# Side-chain swaps in a minibinder against UDP-N-acetylglucosamine kinase

The target is UDP-N-acetylglucosamine kinase from Lactobacillales.

Target sequence: MENTDSYLEYAKANKDSFISYIIEGKSPEVGRDAVFMAGSPGAGKSEVAIGLAENYDNHVIIDADYFRTQFPDYNGKNSSLFQKASSWLVEQAFRYVLEHGYSFILDATFAILSAEKNISRALKKHFRVTIFYVYQDPKIAWNFTQERELAEGRHVPKKAFINAFFKSRENIAKVKSKHPDVLLHIIIKDYMNNISEVHYAADNLELFLPLGYSREDLEVQLHD

Starting minibinder: MKAEYVKKMTKKEKKEDRKEVKKKILKLKEKYIKAVESPKKDKNKIILLKLMISTLKRYLAQLQ

The two are predicted to dock like this:
């Protein structure tokens, strides 16, 4: 019976192939550019990341969803089986691009515990760093995650969604406090999921997106 | 005031990267013009191209 540990073993055995696919046609460069996506699940980060990738010709795209599609057993309905392996591959790819000087877009929530440390690692490796924070109202973003779960079998627990919403904001505040020269761009989505506002080189999120929800508010208001 | 990552670059690296950044900006401006002139008028694409161009211009100013 296949399980998440066997897919992690497959990823470890085939790491070089996974990395080779994402760096194909890309080259290291002197002006190393690190782009981090940030925002809750369902906020529309991937649409923005695709738009950036179409116009940044030499950026390596680091995306857990892409790694899932590269497993032999992936069928578009079983995404959760590959979560552990794809997360590990994202970490390996991130380390690889920093070590070898590839410009990149990291398409994730920016909610992990090590998010600020990863910014520091990129800066230590002489990357210029930009964070694109993509905001959607949490109730709307939650609905998009539920639609994706039905379509792809990718489960996002409510507590994980809520944690990602708050942790991404906390991590950005930490980064801007410690590294004010890191660029922050804020992209605000409307209810139609179109870009309605943009704030170039913002000093903080709170000026433009003051919190209107507590964790308790979202725990009560969001439905599985 | 220059960011720390620019302070670590050699004079040769800055010169080479100024050349590359200018090329990237020109390519993005070309894409921006095409997007603005397109009958389709993809507003999200136009906005993102503006952000990317502004980001590179800021970086270019730091490379002088």
């Amino acid at each position: 019976m296949e399980n998440t540990d066997s897919y992690l073993e497959y990823a470890k055995a085939n790491k070089d192939s996974f990395i080779s696919y994402i760096i194909e046609g890309k080259s290291p460069e002197v002006g190393r550019d690190a782009v981090f996506m940030a925002g809750s699940p369902g906020a529309g980060k991937s649409e923005v990341a695709i738009g950036l990738a179409e116009n940044y010709d030499n950026h390596v795209i680091i995306d857990a969803d892409y790694f899932r599609t590269q497993f032999p057993d992936y069928n578009g309905k079983n995404s959760s089986l590959f979560q552990k392996a794809s997360s590990w591959l994202v970490e390996q790819a991130f380390r690889y691009v920093l070590e070898h000087g590839y410009s990149f877009i990291l398409d994730a929530t920016f909610a992990i515990l090590s998010a600020e440390k990863n910014i520091s690692r990129a800066l230590k490796k002489h990357f210029r760093v930009t964070i694109f924070y993509v905001y959607q109202d949490p109730k709307i973003a939650w609905n998009f995650t539920q639609e994706r779960e039905l379509a792809e079998g990718r489960h996002v627990p409510k507590k994980a969604f809520i944690n990602a919403f708050f942790k991404s904001r906390e991590n950005i505040a930490k980064v801007k406090s410690k590294h004010p020269d890191v660029l922050l761009h804020i992209i605000i989505k409307d209810y139609m999921n179109n870009i309605s506002e943009v704030h170039y080189a913002a000093d903080n999120l709170e000026l433009f997106l003051p919190l209107g929800y507590s964790r308790e508010d979202l725990e009560v208001q969001l439905h599985d | 005031m220059k960011a720390e990552y620019v302070k670590k670059m050699t004079k040769k690296e800055k010169k080479e990267d100024r050349k590359e950044v200018k090329k990237k900006i020109l390519k993005l401006k070309e894409k921006y013009i095409k997007a603005v002139e397109s009958p389709k008028k993809d507003k999200n694409k136009i906005i993102l191209l503006k952000l990317m161009i502004s980001t590179l211009k800021r970086y270019l100013a730091q490379l002088q």

Every structure here is modeled, and every verdict on binding is a prediction drawn from the modeled interface rather than a measurement.

## 1. Tyr5Asn/Lys8Ser/Leu51Thr/Thr55Phe

In the binder's first helix, Tyr5 lies against target His126, Phe127 and Arg128, and Lys8 against His126. In its third, Leu51 meets target Ile187, Val198 and Tyr200, while Thr55 hydrogen-bonds to target His185.

Predicted affinity falls sharply. No reliable pose emerges, so the contacts cannot explain the loss.

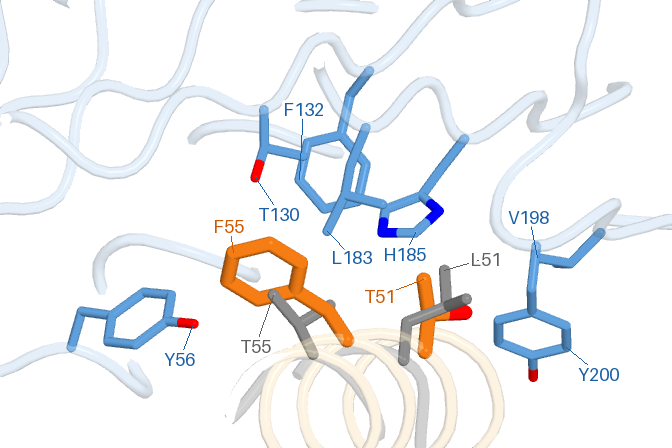
Leu51Thr/Thr55Phe near target Phe132, His185 and Tyr200, with old side chains gray, new ones orange and target residues blue. The close-ups each come from a single predicted structure, whose polar contacts are dashed; the discussion ignores those that don't recur across predictions.

## 2. Glu4Lys/Tyr5His/Leu51Tyr/Arg58Lys

Binder Tyr5 and Leu51 change again, along with Glu4, which grazes target Asp181, and Arg58, which rests on target Leu183.

The candidate scores far below the parent sequence and cannot be placed with confidence. Tyrosine may be too bulky at position 51, but that swap is not isolated.

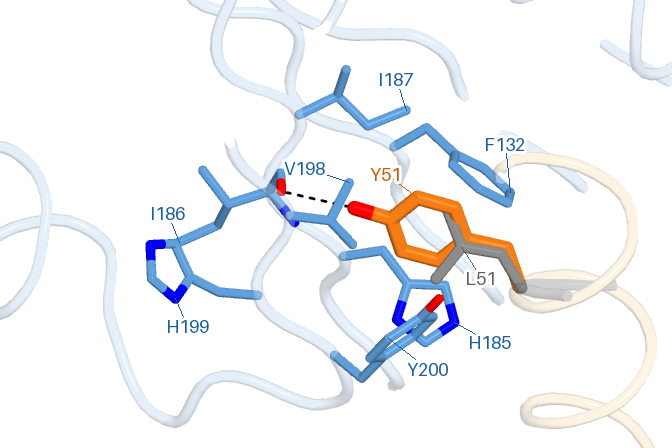
Leu51Tyr among target Phe132, His185, Ile187, Val198 and Tyr200.

## 3. Met52His

Met52, in the binder's third helix, nestles against target Leu52, Asn55 and Tyr56.

Histidine is predicted to be severely damaging. The binder docks differently, with His52 touching target Ile195 and hydrogen-bonding to its backbone. A rigid ring probably fits poorly where a flexible chain lay.

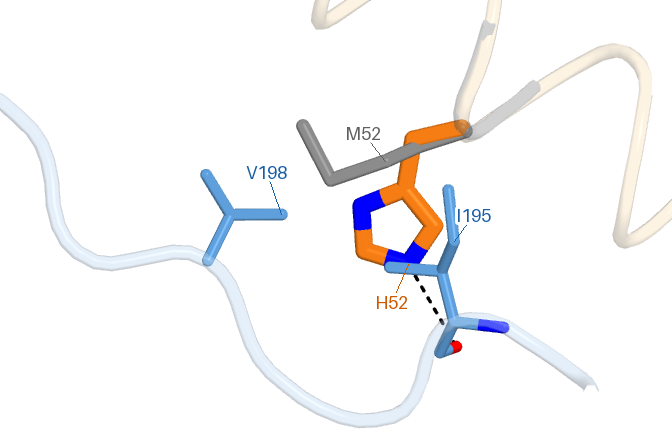
Met52His near target Ile195 and Val198, with the old binder laid onto the new pose.

## 4. Tyr59Gln

Late in the third helix, binder Tyr59 leans on target Arg128.

The swap is predicted to be tolerated, with no clear gain, and is not kept. Gln59 retains the contact and hydrogen-bonds to target Asp33 and Arg128. Binder Asp17 gains a salt bridge to that arginine while Tyr5 loses target Phe127, so gains and losses may cancel.

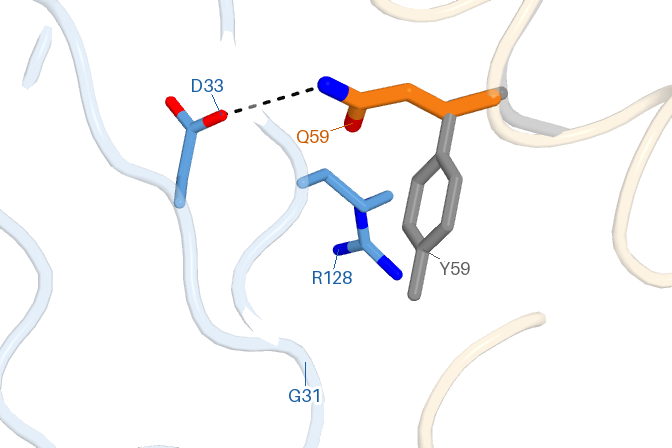
Tyr59Gln beside target Gly31, Asp33 and Arg128.

## 5. Leu51Val

Binder Leu51, which contacts target Ile187, Val198 and Tyr200, is shortened by one carbon.

Predicted affinity rises, and this candidate becomes the parent sequence. Val51 sits against target Phe132 and His185 instead. A compact hydrophobic side chain seems to suit this face of the target's strands.

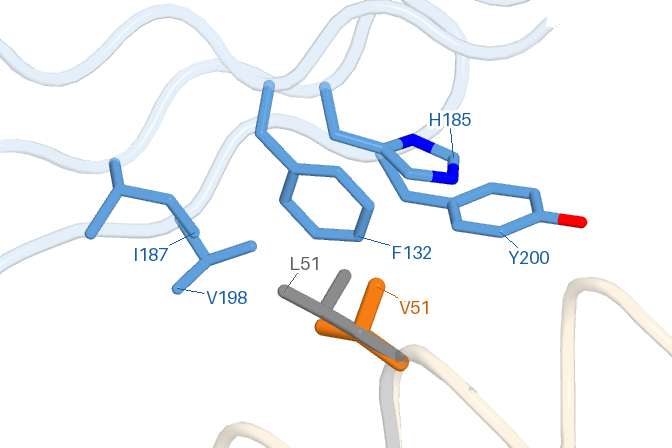
Leu51Val among target Phe132, His185, Ile187, Val198 and Tyr200.

## 6. Tyr5Leu/Asp17Tyr/Ile47Val/Arg58Pro

Binder Tyr5 covers target residues 126–128, and Asp17, in the second helix, bonds to target Gly31's backbone. Binder Ile47 touches target Ile195 and Val198, and Arg58 touches target Leu183.

The combination underperforms badly in silico. Tyr17 engages target Gly31 and Arg128, but Leu5 keeps only His126, Val47 only Ile195, and Pro58 no lasting partner. Reduced packing and a proline within a helix could both contribute.

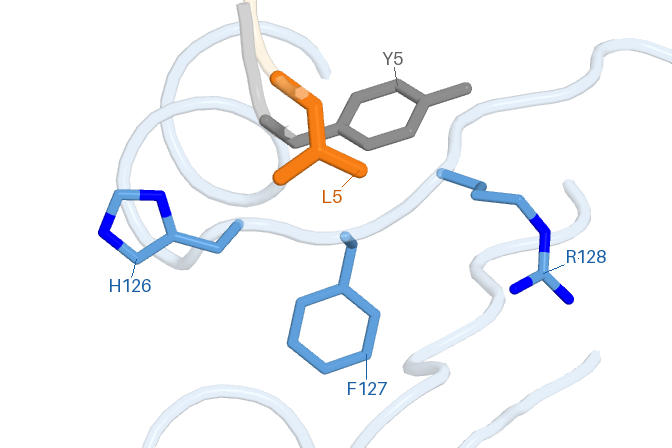
Tyr5Leu beside target His126, Phe127 and Arg128.

## 7. Lys31Tyr

From the binder's second helix, Lys31 forms a salt bridge with target Asp57, bonds to the Glu54 backbone and touches Asn55.

Tyrosine scores below the parent sequence. Only the Asn55 contact survives, suggesting that a neutral ring cannot replace lysine's charged tip.

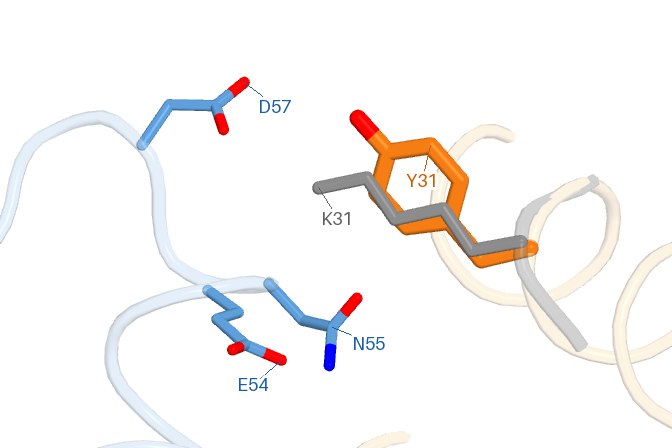
Lys31Tyr beside target Glu54, Asn55 and Asp57.

## 8. Met1Ala/Lys31Met/Met52Gln/Arg58Asp

Binder Met1 has no stable partner, and Lys31 pairs with target Asp57. Met52 meets target Leu52, Asn55 and Tyr56, and Arg58 meets target Leu183.

Predicted affinity falls steeply, and the pose shifts. Gln52 moves to target Ile195 and Tyr200, Met31 merely brushes Tyr200, and neither Ala1 nor Asp58 holds a contact. Losing the salt bridge may help unseat the binder.

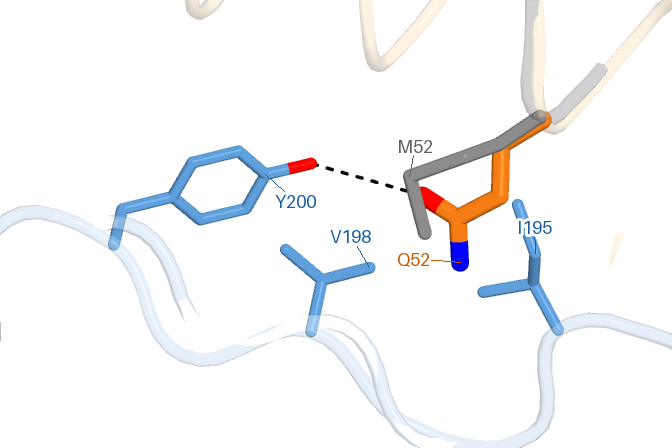
Met52Gln near target Ile195, Val198 and Tyr200, with the old binder superposed on the new pose.

## 9. Asn44Trp/Leu49His/Met52His/Ser54Tyr

Along the binder's third helix, Asn44 bonds to target Ile195's backbone, Leu49 and Met52 both touch target Asn55, and Ser54 lies against target Tyr200.

These swaps are predicted to be highly damaging. In a different pose, Trp44 occupies the area around target Phe132 and His185, His52 moves to Ile195, and His49 and Tyr54 scarcely reach the target. Met52His, harmful alone, may be explanation enough.

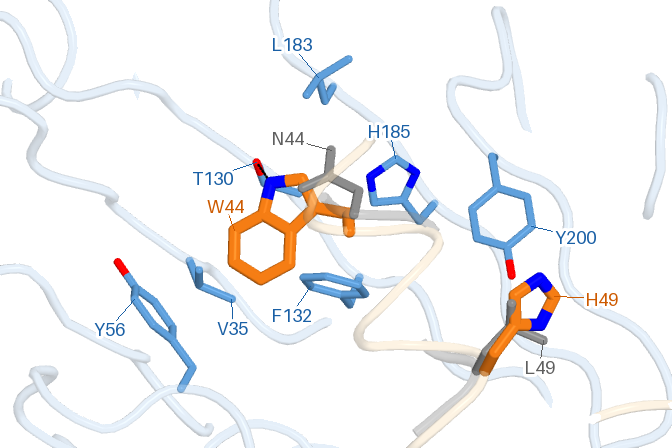
Asn44Trp/Leu49His near target Phe132, His185 and Tyr200, with the old binder laid onto the new pose.

## 10. Tyr5Phe

This swap removes the hydroxyl from the binder ring lying on target His126, Phe127 and Arg128.

Predicted affinity holds about level, and the parent sequence stays. Phe5 keeps the same partners, so the ring probably does most of the work.

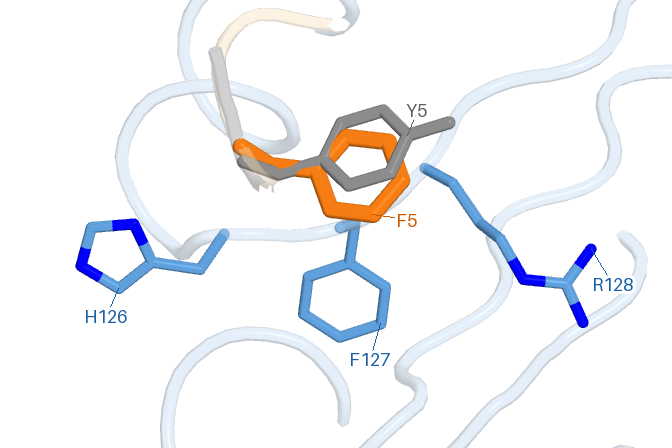
Tyr5Phe beside target His126, Phe127 and Arg128.

## 11. Tyr59Gln

Binder Tyr59, still against target Arg128, again becomes glutamine, now with Val51 present.

The candidate scores far below the parent sequence. Gln59 hydrogen-bonds to Arg128, but the bonds from binder Lys31 to target Glu54 and from binder Ser54 to target Tyr200 disappear. The contacts do not fully explain so large a drop, but tolerance evidently need not transfer between backgrounds.

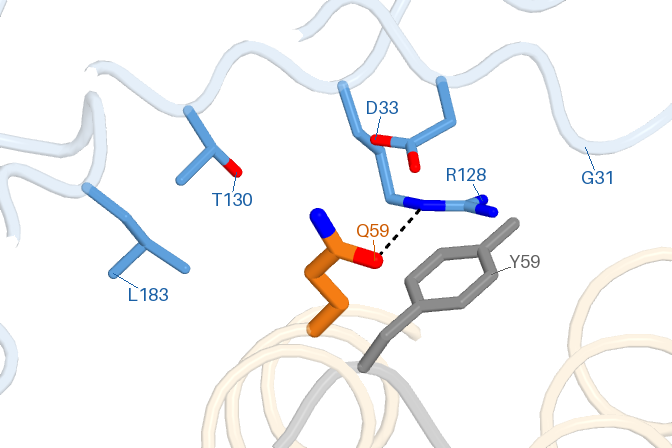
Tyr59Gln near target Asp33, Arg128, Thr130 and Leu183.

## 12. Glu4Ala/Asn44Asp/Thr55Asp/Arg58Glu

Binder Asn44 and Thr55 hydrogen-bond to target Ile195 and His185, respectively. Glu4 skims target Asp181, and Arg58 contacts target Leu183.

Predicted affinity falls. The binder repositions, with Asp44 forming a salt bridge to target Arg128, Asp55 bonding to target Ile195, and Ala4 and Glu58 unengaged. The added negative charge may favor this other arrangement.

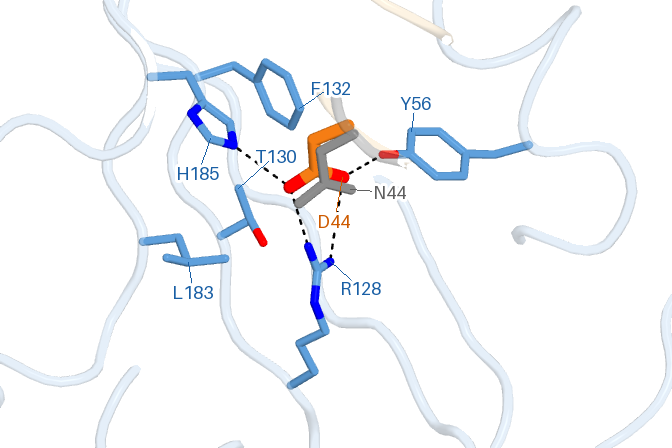
Asn44Asp near target Tyr56, Arg128 and His185, with the old binder superposed on the new pose.

## 13. Leu48Gln

Binder Leu48 sits between a target helix, at Val48 and Gly51, and a target loop, at Ile195.

Glutamine underperforms by a wide margin in silico. The pose changes, and Gln48 hydrogen-bonds to target Tyr56, Thr130 and His185. The original nonpolar niche probably leaves an amide without bonding partners.

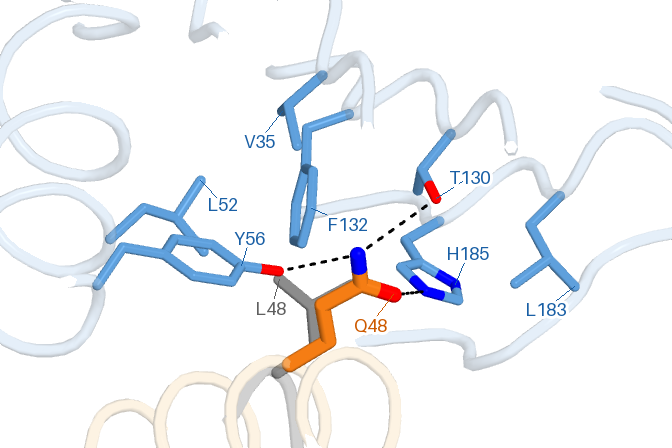
Leu48Gln near target Tyr56, Thr130 and His185, with the old binder laid onto the new pose.

## 14. Leu49Phe/Ser54Ile/Thr55Phe/Tyr59Phe

These third-helix residues contact target Asn55, Tyr200, His185 and Arg128, respectively.

The set is predicted to be very damaging and yields no trustworthy pose. Candidate 1 also carries Thr55Phe, hinting that a ring crowds target His185, though the swap is never tested alone.

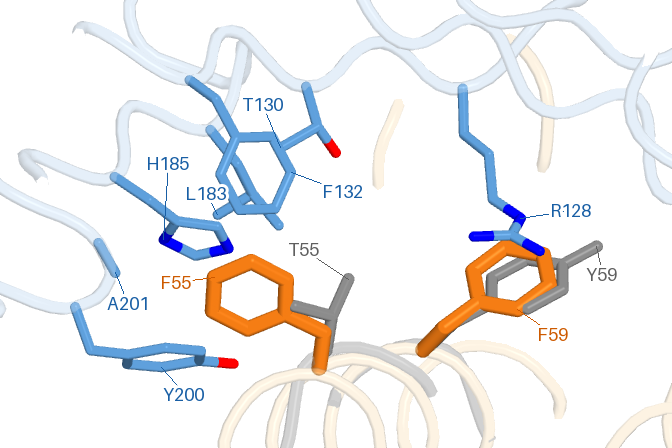
Thr55Phe/Tyr59Phe near target Arg128, His185 and Tyr200, with the variant laid onto the earlier design's pose.

## 15. Asn44Tyr

Early in the third helix, binder Asn44 rests on target Ile195 and bonds to its backbone.

Predicted affinity falls a long way. Tyr44 still touches Ile195 but bonds to the backbone of target Glu47 and Val48. Binder Lys31 loses target Glu54 and Asn55, and binder Leu48 loses target Val48, as though the ring pries the surfaces apart.

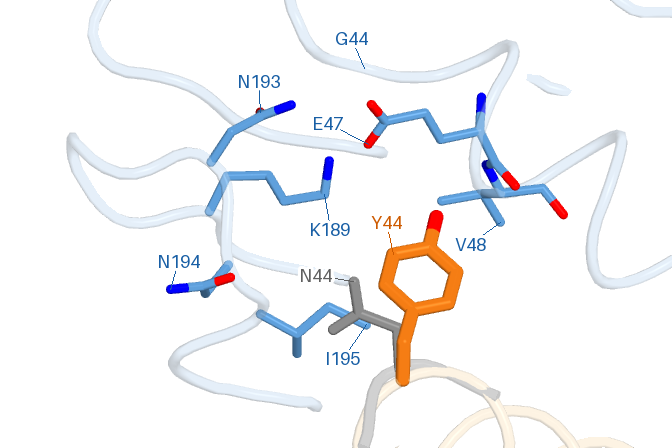
Asn44Tyr near target Glu47, Val48 and Ile195.

## 16. Lys31Met

Binder Lys31, which reaches target Glu54, Asn55 and Asp57, gives way to a similarly flexible but uncharged chain.

The candidate underperforms the parent sequence in silico. Like tyrosine, methionine keeps only Asn55, reinforcing the inference that lysine's charge and hydrogen bonding matter.

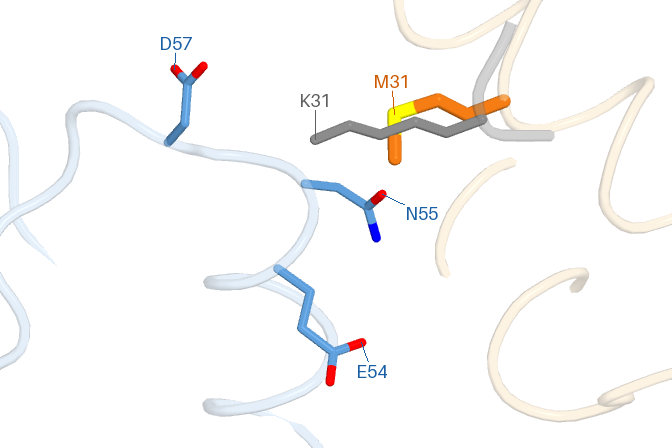
Lys31Met beside target Glu54, Asn55 and Asp57.

## 17. Lys2Phe/Met52Gln/Ser54Arg/Arg58Asp

Lys2, in the binder's opening loop, grazes target Asp181. Met52 lies against target Leu52, Asn55 and Tyr56, Ser54 against target Tyr200, and Arg58 against target Leu183.

The combination is predicted to be advantageous and becomes the parent sequence. Phe2 settles on target Arg128 and Leu183, with a main-chain bond to Asp181. Gln52 keeps methionine's partners and adds hydrogen bonds to target Asn55 and the Leu52 backbone. Arg54 preserves the packing and backbone bond with target Tyr200, to which Asp58 also bonds.

No single swap can be credited. Met52Gln and Arg58Asp also appear in candidate 8, so their value may depend on context, perhaps on Lys31 holding the pose.

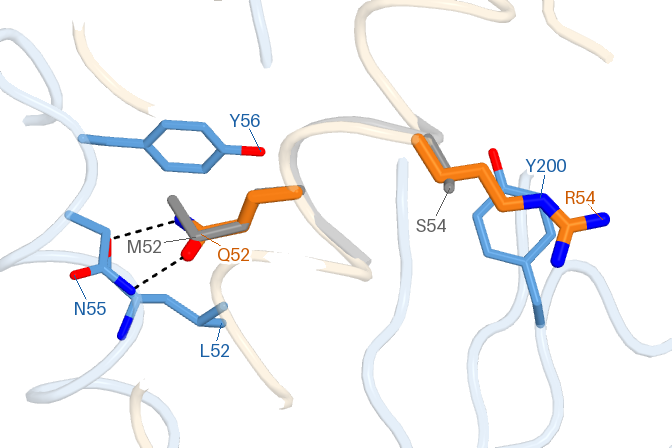
Met52Gln/Ser54Arg beside target Leu52, Asn55, Tyr56 and Tyr200.

## 18. Ala3Ile/Tyr5Phe/Leu28Met/Arg54Asn

Binder Ala3 just reaches target Asp181, and Tyr5 now bonds to target Arg32's backbone besides its usual packing. Leu28, in the second helix, meets target Asn55 and Tyr56, and Arg54 meets target Tyr200.

Predicted affinity is essentially unchanged, and the swaps are not kept. Packing largely persists and Ile3 gains a backbone bond to Asp181, but Phe5 lacks the Arg32 bond, and binder Lys31 loses its bond to target Asn55 and its salt bridge. These changes may offset one another.

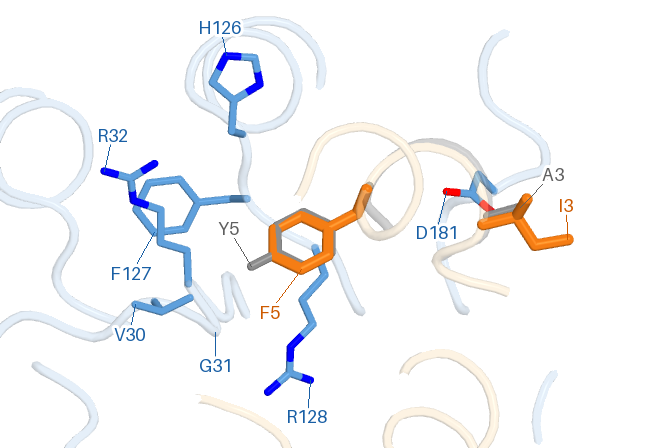
Tyr5Phe/Ala3Ile near target Gly31, His126, Phe127, Arg128 and Asp181.

## What the predictions favor

The best design is candidate 17, which carries Lys2Phe/Leu51Val/Met52Gln/Ser54Arg/Arg58Asp. It scores far above the start, with a confidently modeled interface.

Final sequence: MFAEYVKKMTKKEKKEDRKEVKKKILKLKEKYIKAVESPKKDKNKIILLKVQIRTLKDYLAQLQ

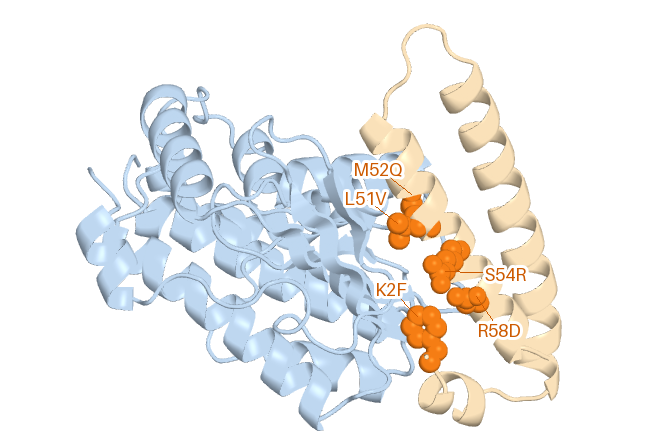
The final complex, with the target pale blue, the binder pale orange and side chains that differ from the start as orange spheres.

The binder's third helix carries the core of the interface. The predictions favor leucine at 48 and compact valine at 51 against largely nonpolar target surfaces, flanked by the small hydrogen-bonding Asn44 and, less certainly, Thr55. Position 52 suits a flexible, unbranched chain: methionine, or glutamine in the company of Phe2, Arg54 and Asp58. With Val51 present, tyrosine is preferred to glutamine at 59.

Elsewhere on the binder, the models favor lysine at 31, facing target Glu54 and Asp57, and accept either tyrosine or phenylalanine at 5, over target residues 126–128.

They disfavor a bulky ring at binder position 44, glutamine at 48, histidine at 52 and uncharged replacements at 31, with weaker evidence against rings at 51 and 55 and proline at 58. New hydrogen bonds bring no predicted benefit here when they come at the cost of the established pose.